# Editing a nanobody against a Clostridia Spo0A homolog

The target was a Stage 0 sporulation protein A homolog from a Clostridia bacterium, possibly a single domain of it. The nanobody's site combined hydrophobic helix surfaces with neighbouring loops and several acidic side chains. All structures and binding outcomes here were computed rather than measured.

Target sequence: MEKARVLIVDDQEGVRQLLQETCLLLGYEAMTAKSGLEALDLVQKHNFQIALVDMKMPGLNGLSTTERLLATGKHLNIIVMSGFCDGESEISELSSHLEIAAVMKKPFDLEELKVVLEKNISK

Starting nanobody: QVQLQESGGGLVQAGGSLRLSCAASGSISSFDYMGWYRQAPGKQRELVAVISSGKAIYADSVKGRFTISRDNAKNTVYLQMDSLRPEDTAVYYCNAFYFGDGFYQYWGQGTQVTVSS

The predicted pose of the binder on its target:
Amino acid sequence: MEKARVLIVDDQEGVRQLLQETCLLLGYEAMTAKSGLEALDLVQKHNFQIALVDMKMPGLNGLSTTERLLATGKHLNIIVMSGFCDGESEISELSSHLEIAAVMKKPFDLEELKVVLEKNISK
Amino acid sequence: QVQLQESGGGLVQAGGSLRLSCAASGSISSFDYMGWYRQAPGKQRELVAVISSGKAIYADSVKGRFTISRDNAKNTVYLQMDSLRPEDTAVYYCNAFYFGDGFYQYWGQGTQVTVSS
């Protein structure tokens, strides 16, 4: 009955701000986390339907963050954002071991973001 | 180094139109995202429109009235503002993002738009 809530996990403030504001324009509520550890803290305090998780972050990286988010047992659809330097093998490993909803390669088109969010909000 | 310069602001009567331009100069010839923000006095800055290579997204308050577009040959983004209302009065800022070998974000200095009743 409320807007779906998206968690944005990325260590770069500009990316967090852009994605948060874009999600708001698309009709979602959005919160940001600057690290995987902050993301884990936020999911303990708030319910999210979707998390956008950057693959490369200092400290707890995107793979480890995704593993821990899934281990919480919360119903959360995880979309991984892969960067320019991420290898096919890292993405293949992620997909083979973890139940992720999608992978988006940065920079992704805004229509791709809209469609991926729409597909994953109902499930 | 990259600089963004807005132009085209000014005073206009309600119902009128303005076209803002933001020209980028410097070493980056193609941005991944470009957008327009606005900030009215005493309010938080808000995203008005953002465009990637394929699609634009607009705030609900401006849908159907504003159109964002870009001209890559001129490294310029535009905001066509039609059917202007007094609540559109704000400083409008251009913003651009580049995902080269890292993340780069750039802002313009802003241009004033004032819509009189």
């Amino acid at each position: 009955m409320e807007k779906a809530r998206v968690l944005i996990v990325d260590d770069q403030e500009g990316v967090r701000q852009l994605l948060q504001e874009t999600c708001l324009l698309l009709g979602y509520e959005a919160m940001t986390a600057k690290s995987g550890l902050e993301a884990l803290d936020l999911v303990q305090k708030h319910n999210f339907q979707i998390a956008l998780v950057d693959m490369k972050m200092p400290g707890l990286n995107g793979l480890s963050t995704t593993e821990r988010l899934l281990a919480t047992g919360k119903h959360l659809n995880i979309i991984v954002m892969s960067g320019f330097c991420d290898g096919e093998s890292e993405i293949s490993e992620l997909s083979s071991h973890l139940e992720i909803a999608a992978v988006m390669k940065k920079p992704f088109d805004l229509e791709e973001l809209k469609v991926v969010l729409e597909k994953n909000i109902s499930k | 180094q990259v600089q963004l310069q807005e132009s085209g602001g000014g005073l206009v009567q309600a119902g009128g139109s303005l076209r803002l331009s933001c020209a980028a100069s410097g070493s980056i010839s193609s941005f991944d995202y470009m957008g327009w923000y606005r900030q009215a006095p005493g309010k938080q800055r808000e995203l008005v429109a953002v465009i990637s290579s394929g699609k634009a997204i607009y705030a609900d308050s401006v849908k159907g009235r504003f159109t964002i577009s870009r001209d890559n040959a001129k490294n310029t983004v535009y905001l066509q503002m039609d059917s202007l209302r007094p609540e559109d009065t704000a400083v409008y800022y251009c913003n651009a993002f580049y995902f080269g070998d890292g993340f780069y974000q750039y802002w313009g200095q802003g241009t004033q738009v004032t819509v009189s009743s």

Numbering runs sequentially along each chain and follows no antibody scheme.

In the starting model, the binder's CDR1 lay against target Leu18 and the stretch from Pro107 to Leu110. CDR2 met target Leu25, Leu26 and Asp109 through Glu111, while CDR3 covered target Gln12, Gly14, Val15, Leu18, Lys106 and Pro107. From the binder's framework, Tyr37 hydrogen-bonded to target Glu21, and Leu47 touched target Glu21 and Leu25.

Every edit was to the binder, and each mutant was compared with its parent, the best design at that point.

## Tyr33 to Met and Phe99 to Met

Tyr33 in CDR1 touched target Leu18, Pro107 and Leu110 and hydrogen-bonded to the Phe108 backbone. Phe99 in CDR3 lay against target Val15, Lys106 and Pro107. Incorporating both methionines was predicted to reduce affinity, so the parent stayed.

Met33 kept only the leucine contacts, and Met99 touched target Pro107 and Phe108. Flexible chains may have covered this surface less well than rings, though neither edit was isolated.

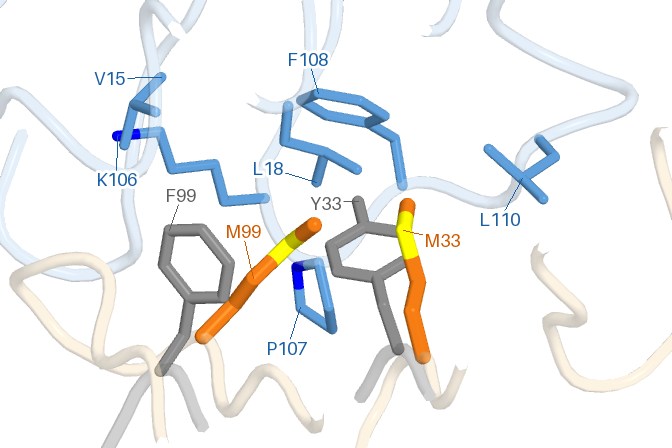
Tyr33 to Met and Phe99 to Met near target Val15, Leu18, Pro107 and Leu110, with old side chains gray, new ones orange and target residues blue. These views use one predicted model apiece and draw its polar contacts as dashes; the text follows the consensus of the predictions, so the two can differ.

## Ile57 to Phe and Ala59 to Ile

In CDR2, Ile57 sat among target Leu25, Leu26 and Leu110, while Ala59 grazed Leu25. Predicted affinity following these edits fell sharply relative to the parent, and they were dropped.

The mutant could not be placed reliably on the target. Enlarging two nearby side chains plausibly crowded the leucine patch.

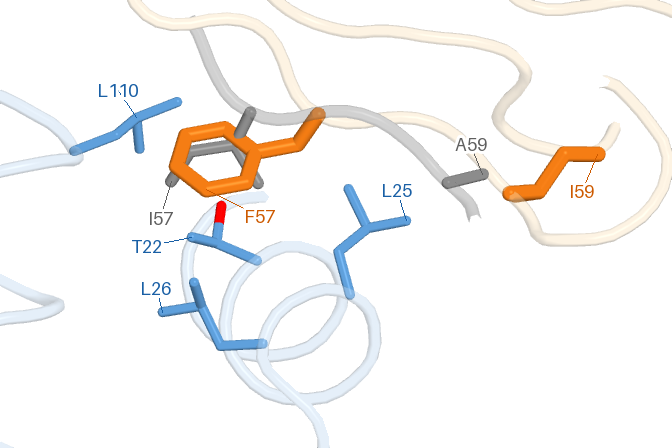
Ile57 to Phe and Ala59 to Ile with target Thr22, Leu25, Leu26 and Leu110.

## Ile57 to Leu and Gly100 to Ser

Ile57 occupied that same leucine patch, and Gly100 in CDR3 had no consistent target contact. This pair counted as an upgrade to predicted binding, and the mutant became the parent.

Leu57 touched the same leucines, and Ser100 brushed target Phe84. The backbones of binder Ser53 and Phe103 gained hydrogen bonds to target Asp109 and Gln12, respectively. Leucine's different branching may have let the binder settle better, but serine could also have contributed.

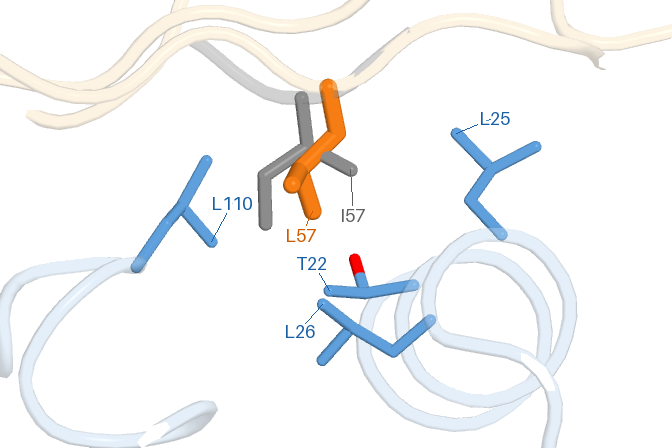
Ile57 to Leu with target Thr22, Leu25, Leu26 and Leu110.

## Ser53 to Asn and Phe103 to Tyr

Ser53 in CDR2 hydrogen-bonded to target Asp109 through both backbone and side chain. Phe103 in CDR3 covered target Gly14, Val15 and Leu18, its backbone bonding to Gln12. Incorporating these edits lowered the expected affinity, and neither was kept.

Asn53 only grazed target Asp109, and Tyr103 lost target Leu18 and the Gln12 bond. Binder Tyr37 and Ser52 also lost their hydrogen bonds to the target, suggesting a disturbance across the interface.

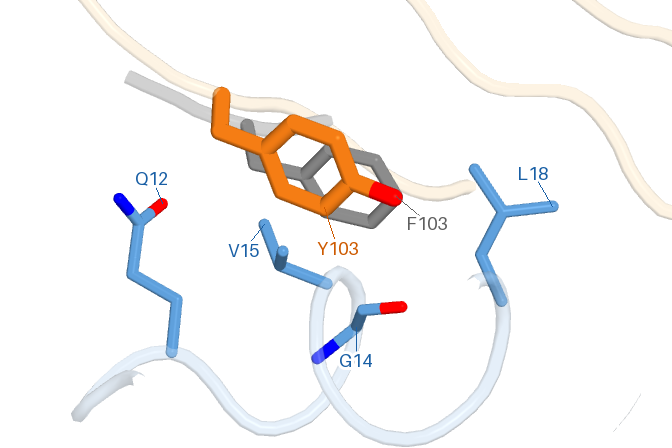
Phe103 to Tyr with target Gln12, Gly14, Val15 and Leu18.

## Phe103 to Tyr and Tyr104 to Ser

Phe103 rested on the target helix carrying Val15 and Leu18, whereas Tyr104 made no lasting contact. Computed affinity decreased after these edits, so the parent stood.

Tyr103 again lost target Leu18 and the bond to Gln12. The repetition suggested that a hydroxyl suited this nonpolar spot poorly, although the tyrosine was never tested alone.

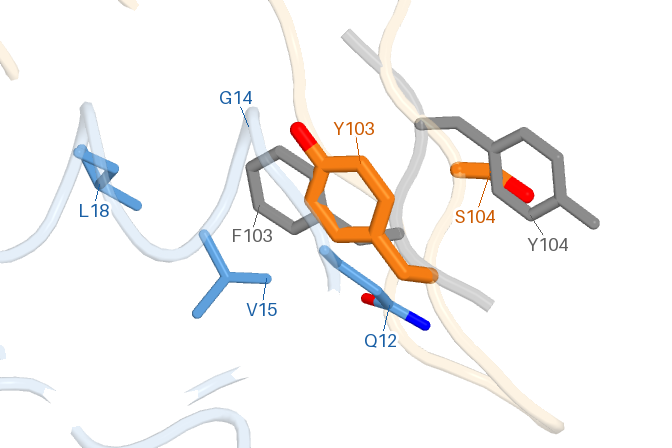
Phe103 to Tyr and Tyr104 to Ser with target Gln12, Gly14, Val15 and Leu18.

## Ser53 to Asn

This time Ser53, hydrogen-bonded to target Asp109, changed alone. The edit was a downgrade to modelled binding and was discarded.

Asn53 lost those bonds, and binder Leu57 slipped off target Leu25. Asparagine can donate hydrogen bonds too, but its longer side chain apparently missed the geometry that serine achieved in this parent.

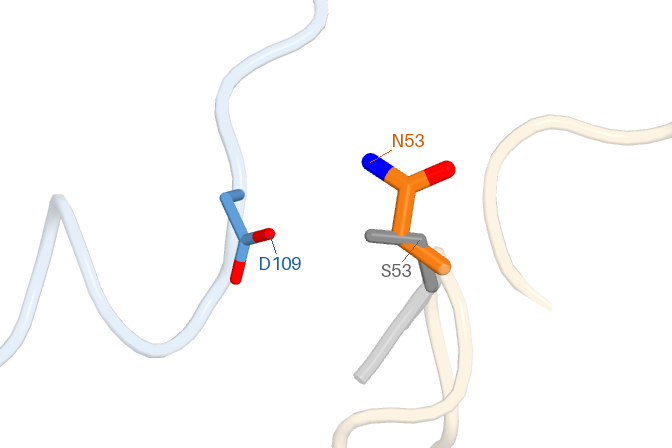
Ser53 to Asn with target Asp109.

## Lys55 to Gln and Tyr58 to Ile

Lys55 in CDR2 touched target Leu110 and formed a salt bridge with Glu111, close to the like-charged target Lys114. Tyr58 skimmed target Leu25. Incorporating the pair was predicted to weaken binding, and it was set aside.

Gln55 still reached target Glu111 but could not form a salt bridge, and it lost Leu110. Ile58 remained peripheral. Losing the attraction probably cost more than relieving the repulsion gained, though Ile58 may have shared the blame.

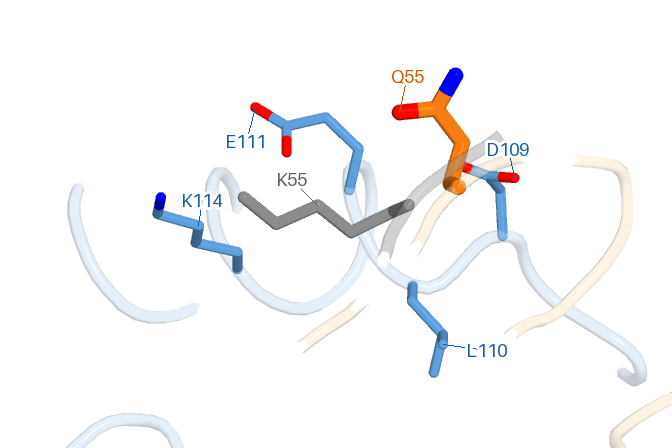
Lys55 to Gln with target Asp109, Leu110, Glu111 and Lys114.

## Asp32 to Asn

Asp32 in CDR1 leaned on target Pro107. Predicted affinity following the edit was maintained, and the parent was retained.

Asn32 made the same contact. A proline ring offers no charge to pair with, so the similar shape presumably sufficed.

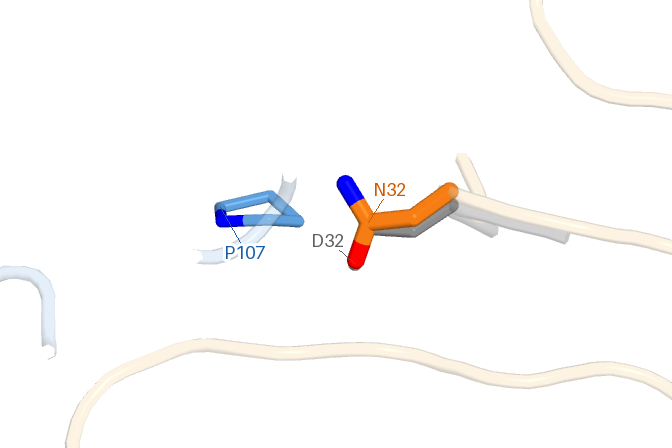
Asp32 to Asn with target Pro107.

## Leu57 to Tyr

Leu57 nestled against target Leu25, Leu26 and Leu110. Tyrosine amounted to a large downgrade in predicted binding and was rejected.

No dependable bound arrangement emerged. Together with the earlier mutant carrying Phe57, this single edit suggested that the patch had room for a branched aliphatic chain but not an aromatic ring.

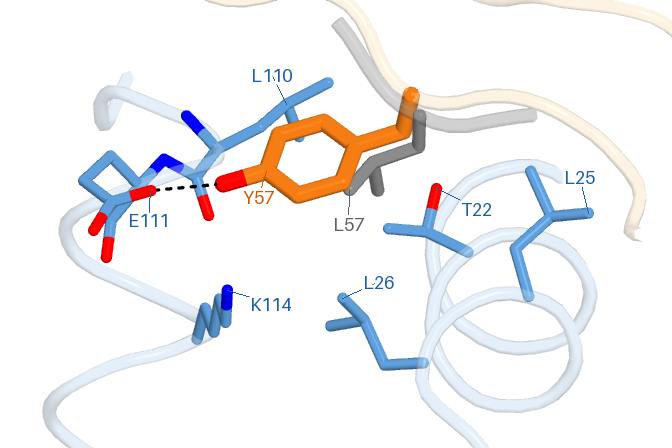
Leu57 to Tyr with target Thr22, Leu25, Leu26, Leu110, Glu111 and Lys114.

## Gly54 to Arg

Gly54 in CDR2 made only glancing contact with target Asp109. Incorporating arginine was predicted to boost affinity, and this mutant became the parent.

Arg54 lay along target Asp109 and Glu111, with its backbone hydrogen-bonded to Asp109. A long, positive side chain likely suited this acidic edge well enough to outweigh the hydrogen bonds lost from the binder's Ser53 side chain and Phe103 backbone.

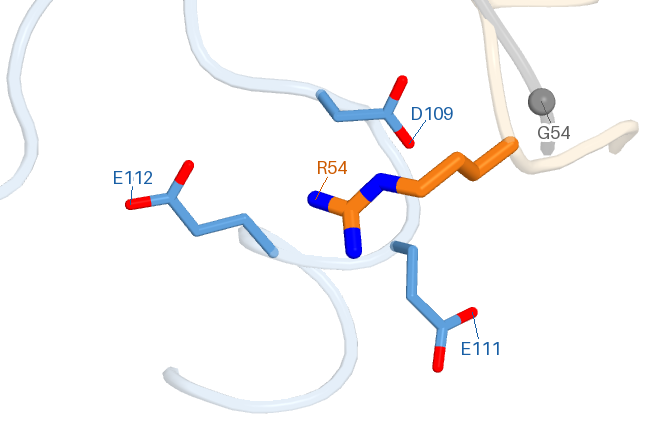
Gly54 to Arg with target Asp109, Glu111 and Glu112.

## Lys55 to Gln and Ser100 to Gly

Lys55 now touched target Leu110 and Lys114 while bridging to Glu111, and Ser100 brushed target Phe84. Modelled affinity following these edits dropped steeply, leaving the parent in place.

Gln55 lost the salt bridge and target Lys114, and Gly100 had no consistent partner. Binder Leu57 and Phe103 also lost target Thr22 and Leu18, respectively. Both mutants carrying Gln55 had fared worse, which pointed toward lysine without isolating it.

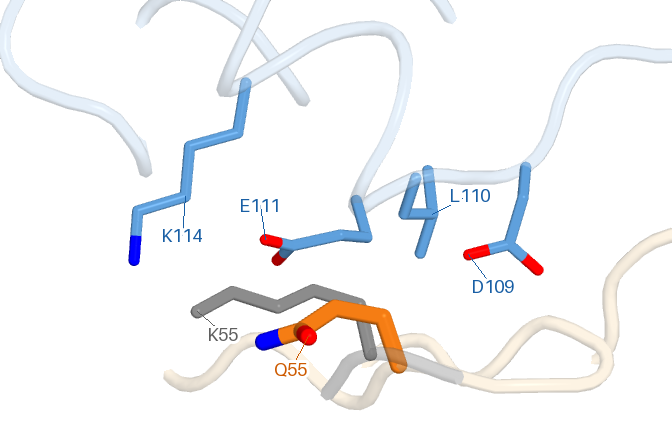
Lys55 to Gln with target Asp109, Leu110, Glu111 and Lys114.

## Ser53 to Asn, now beside Arg54

In this parent, Ser53 bonded to target Asp109 only through its backbone. Asparagine came out as a neutral edit for predicted binding and was not adopted.

Asn53 preserved that bond. The same edit had hurt earlier, so the likely difference was that, with Arg54 present, the serine hydroxyl no longer had a bond to lose.

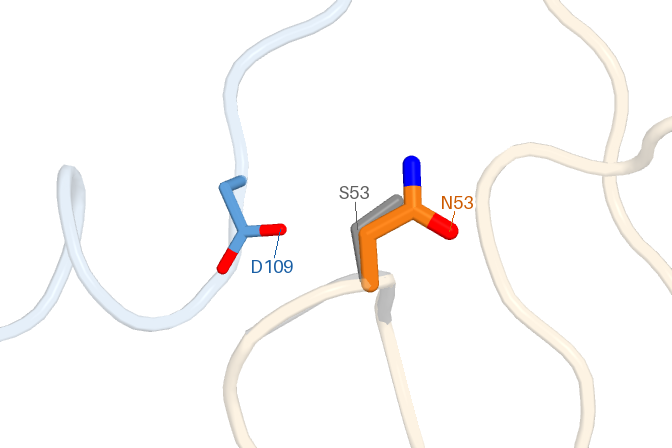
Ser53 to Asn with target Asp109.

## Asp32 to Asn in the Arg54 parent

Asp32 still rested against target Pro107. Incorporating asparagine did not appreciably alter computed affinity, so aspartate stayed.

The proline contact survived again, supporting the idea that charge mattered little here.

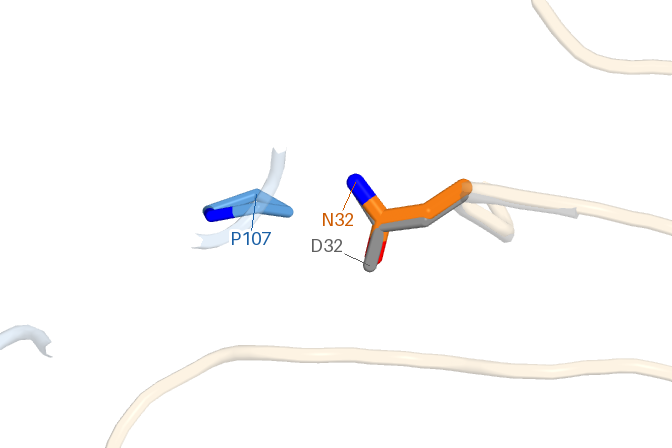
Asp32 to Asn with target Pro107.

## Tyr58 to Gln

Tyr58 sat at the rim, just reaching target Leu25. Expected affinity following the edit held level with the parent, which was kept.

Gln58 grazed the same leucine, so the ring seemed dispensable. Binder Leu57 lost contact with target Thr22 and Leu110 at no evident cost.

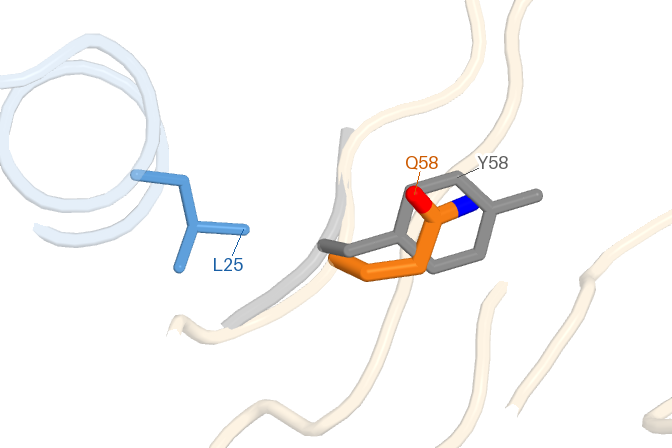
Tyr58 to Gln with target Leu25.

## Tyr33 to Ile and Ser100 to Gly

Tyr33 touched target Leu18 and Leu110 and bonded to the Phe108 backbone, while Ser100 skimmed target Phe84. The pair was neutral for modelled binding and was not carried forward.

Ile33 kept both leucines without the hydrogen bond, hinting that hydrophobic contact was this position's main job. Gly100 still brushed target Phe84. Binder Lys55 lost its salt bridge here too, so that bridge alone probably did not explain the Gln55 results.

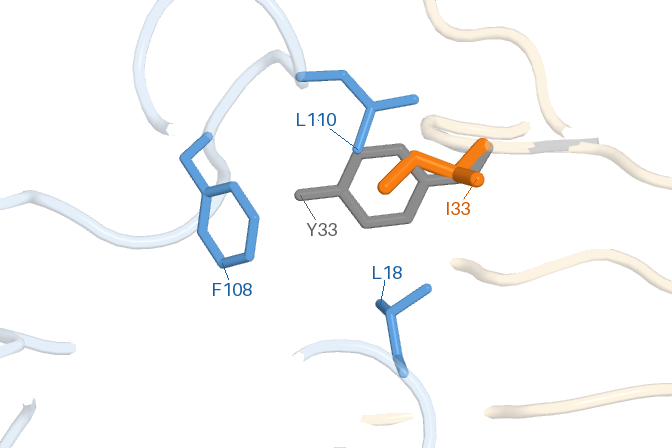
Tyr33 to Ile with target Leu18, Phe108 and Leu110.

## Phe97 to Leu

Phe97 in CDR3 pressed against target Leu18. Incorporating leucine was predicted to reduce affinity severely, and phenylalanine stayed.

The modelled complex was too uncertain to read contacts from. Hydrophobicity alone was apparently insufficient, and the larger ring may have filled space over target Leu18 or supported CDR3.

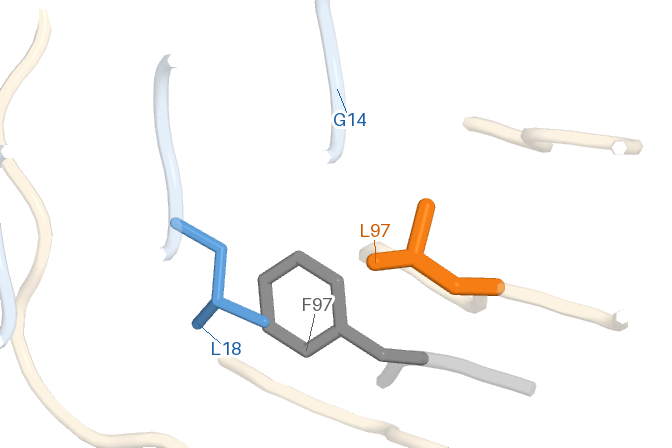
Phe97 to Leu with target Gly14 and Leu18.

## Tyr98 to Gln and Gly102 to Tyr

Neither of the original CDR3 residues consistently touched the target. Predicted affinity following the two edits increased, and the mutant became the parent.

Gln98 remained out of contact, and Tyr102 only brushed target Gln12. Their neighbours gained more: binder Phe99 reached target Phe108, while binder Asp101 met target Gly83 and hydrogen-bonded to the Phe84 backbone. Either edit, or both, may have reshaped the loop.

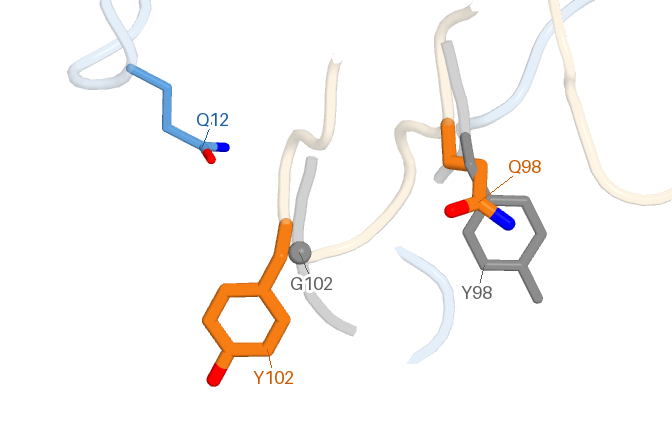
Tyr98 to Gln and Gly102 to Tyr with target Gln12.

## Tyr33 to Asp and Tyr102 to Val

Tyr33 still spanned target Leu18 and Leu110 and bonded to the Phe108 backbone, while Tyr102 grazed target Gln12. These edits were a major downgrade to computed binding and were dropped.

Asp33 lost target Leu18 and the Phe108 bond and sat against Asp109 and Leu110. Val102 made no lasting contact, and binder Ser52 lost its hydrogen bonds to the target. A carboxylate between a leucine and another acid was the likely problem, though valine may also have disturbed CDR3.

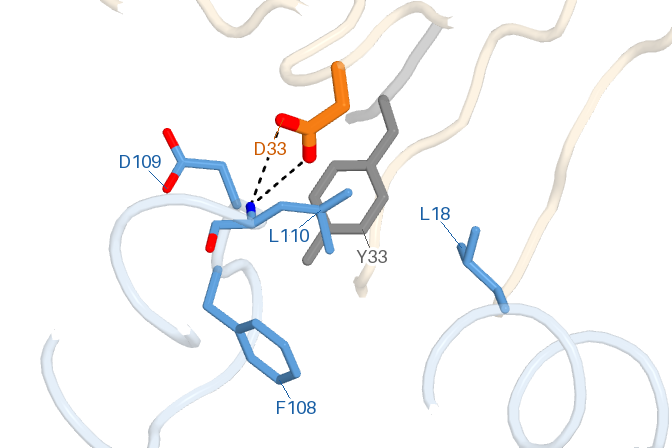
Tyr33 to Asp with target Leu18, Phe108, Asp109 and Leu110.

## Ile51 to Pro and Tyr58 to Asn

In CDR2, Ile51 and Tyr58 lightly touched target Leu110 and Leu25, respectively. Incorporating both edits greatly reduced predicted affinity, and the parent remained.

No trustworthy placement was found. Since position 58 had tolerated glutamine, proline was the stronger suspect: it restricts the backbone and lacks an amide hydrogen, which could have distorted the strand leading into the CDR2 turn.

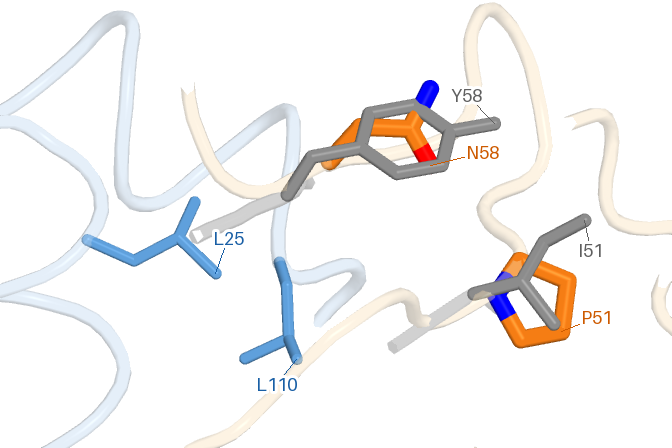
Ile51 to Pro and Tyr58 to Asn with target Leu25 and Leu110.

## The final design

The best design carried Gly54 to Arg, Ile57 to Leu, Tyr98 to Gln, Gly100 to Ser and Gly102 to Tyr. Its predicted binding was far better than the starting nanobody's, and its interface was modelled with confidence.

Final nanobody: QVQLQESGGGLVQAGGSLRLSCAASGSISSFDYMGWYRQAPGKQRELVAVISSRKALYADSVKGRFTISRDNAKNTVYLQMDSLRPEDTAVYYCNAFQFSDYFYQYWGQGTQVTVSS

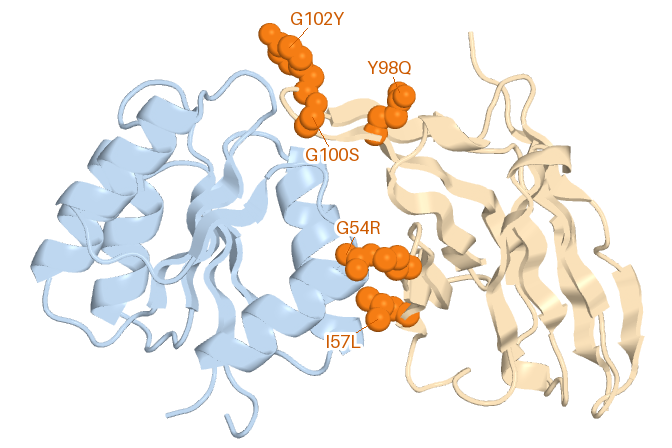
The final complex, with the target pale blue, the binder pale orange and side chains that differ from the start as orange spheres.

## What this target wants from a binder

The predictions favored closely fitted hydrophobic side chains at the centre. On the binder, that meant leucine at 57 against target Leu25, Leu26 and Leu110, phenylalanine at 97 on target Leu18, and probably phenylalanine at 99 and 103. Position 33 appeared to accept tyrosine or isoleucine.

At the acidic edge, they favored positive charge and hydrogen-bond donors. In the final model, binder Arg54 and Lys55 formed salt bridges with target Asp109 and Glu111, respectively, and binder Ser52 and Ser53 bonded to target Asp109. Binder Tyr37, never edited, held target Glu21. They also favored a CDR3 that brought binder Ser100 to target Lys106 and binder Asp101 to the backbone of target Phe84 and Cys85.

Binder positions 32 and 58 tolerated asparagine and glutamine, respectively, while 53 accepted asparagine only once Arg54 was present. The clearest things to avoid were tyrosine at 57 and leucine at 97. Paired edits also cast doubt on phenylalanine at 57, an acid at 33, glutamine at 55, tyrosine at 103 and proline at 51.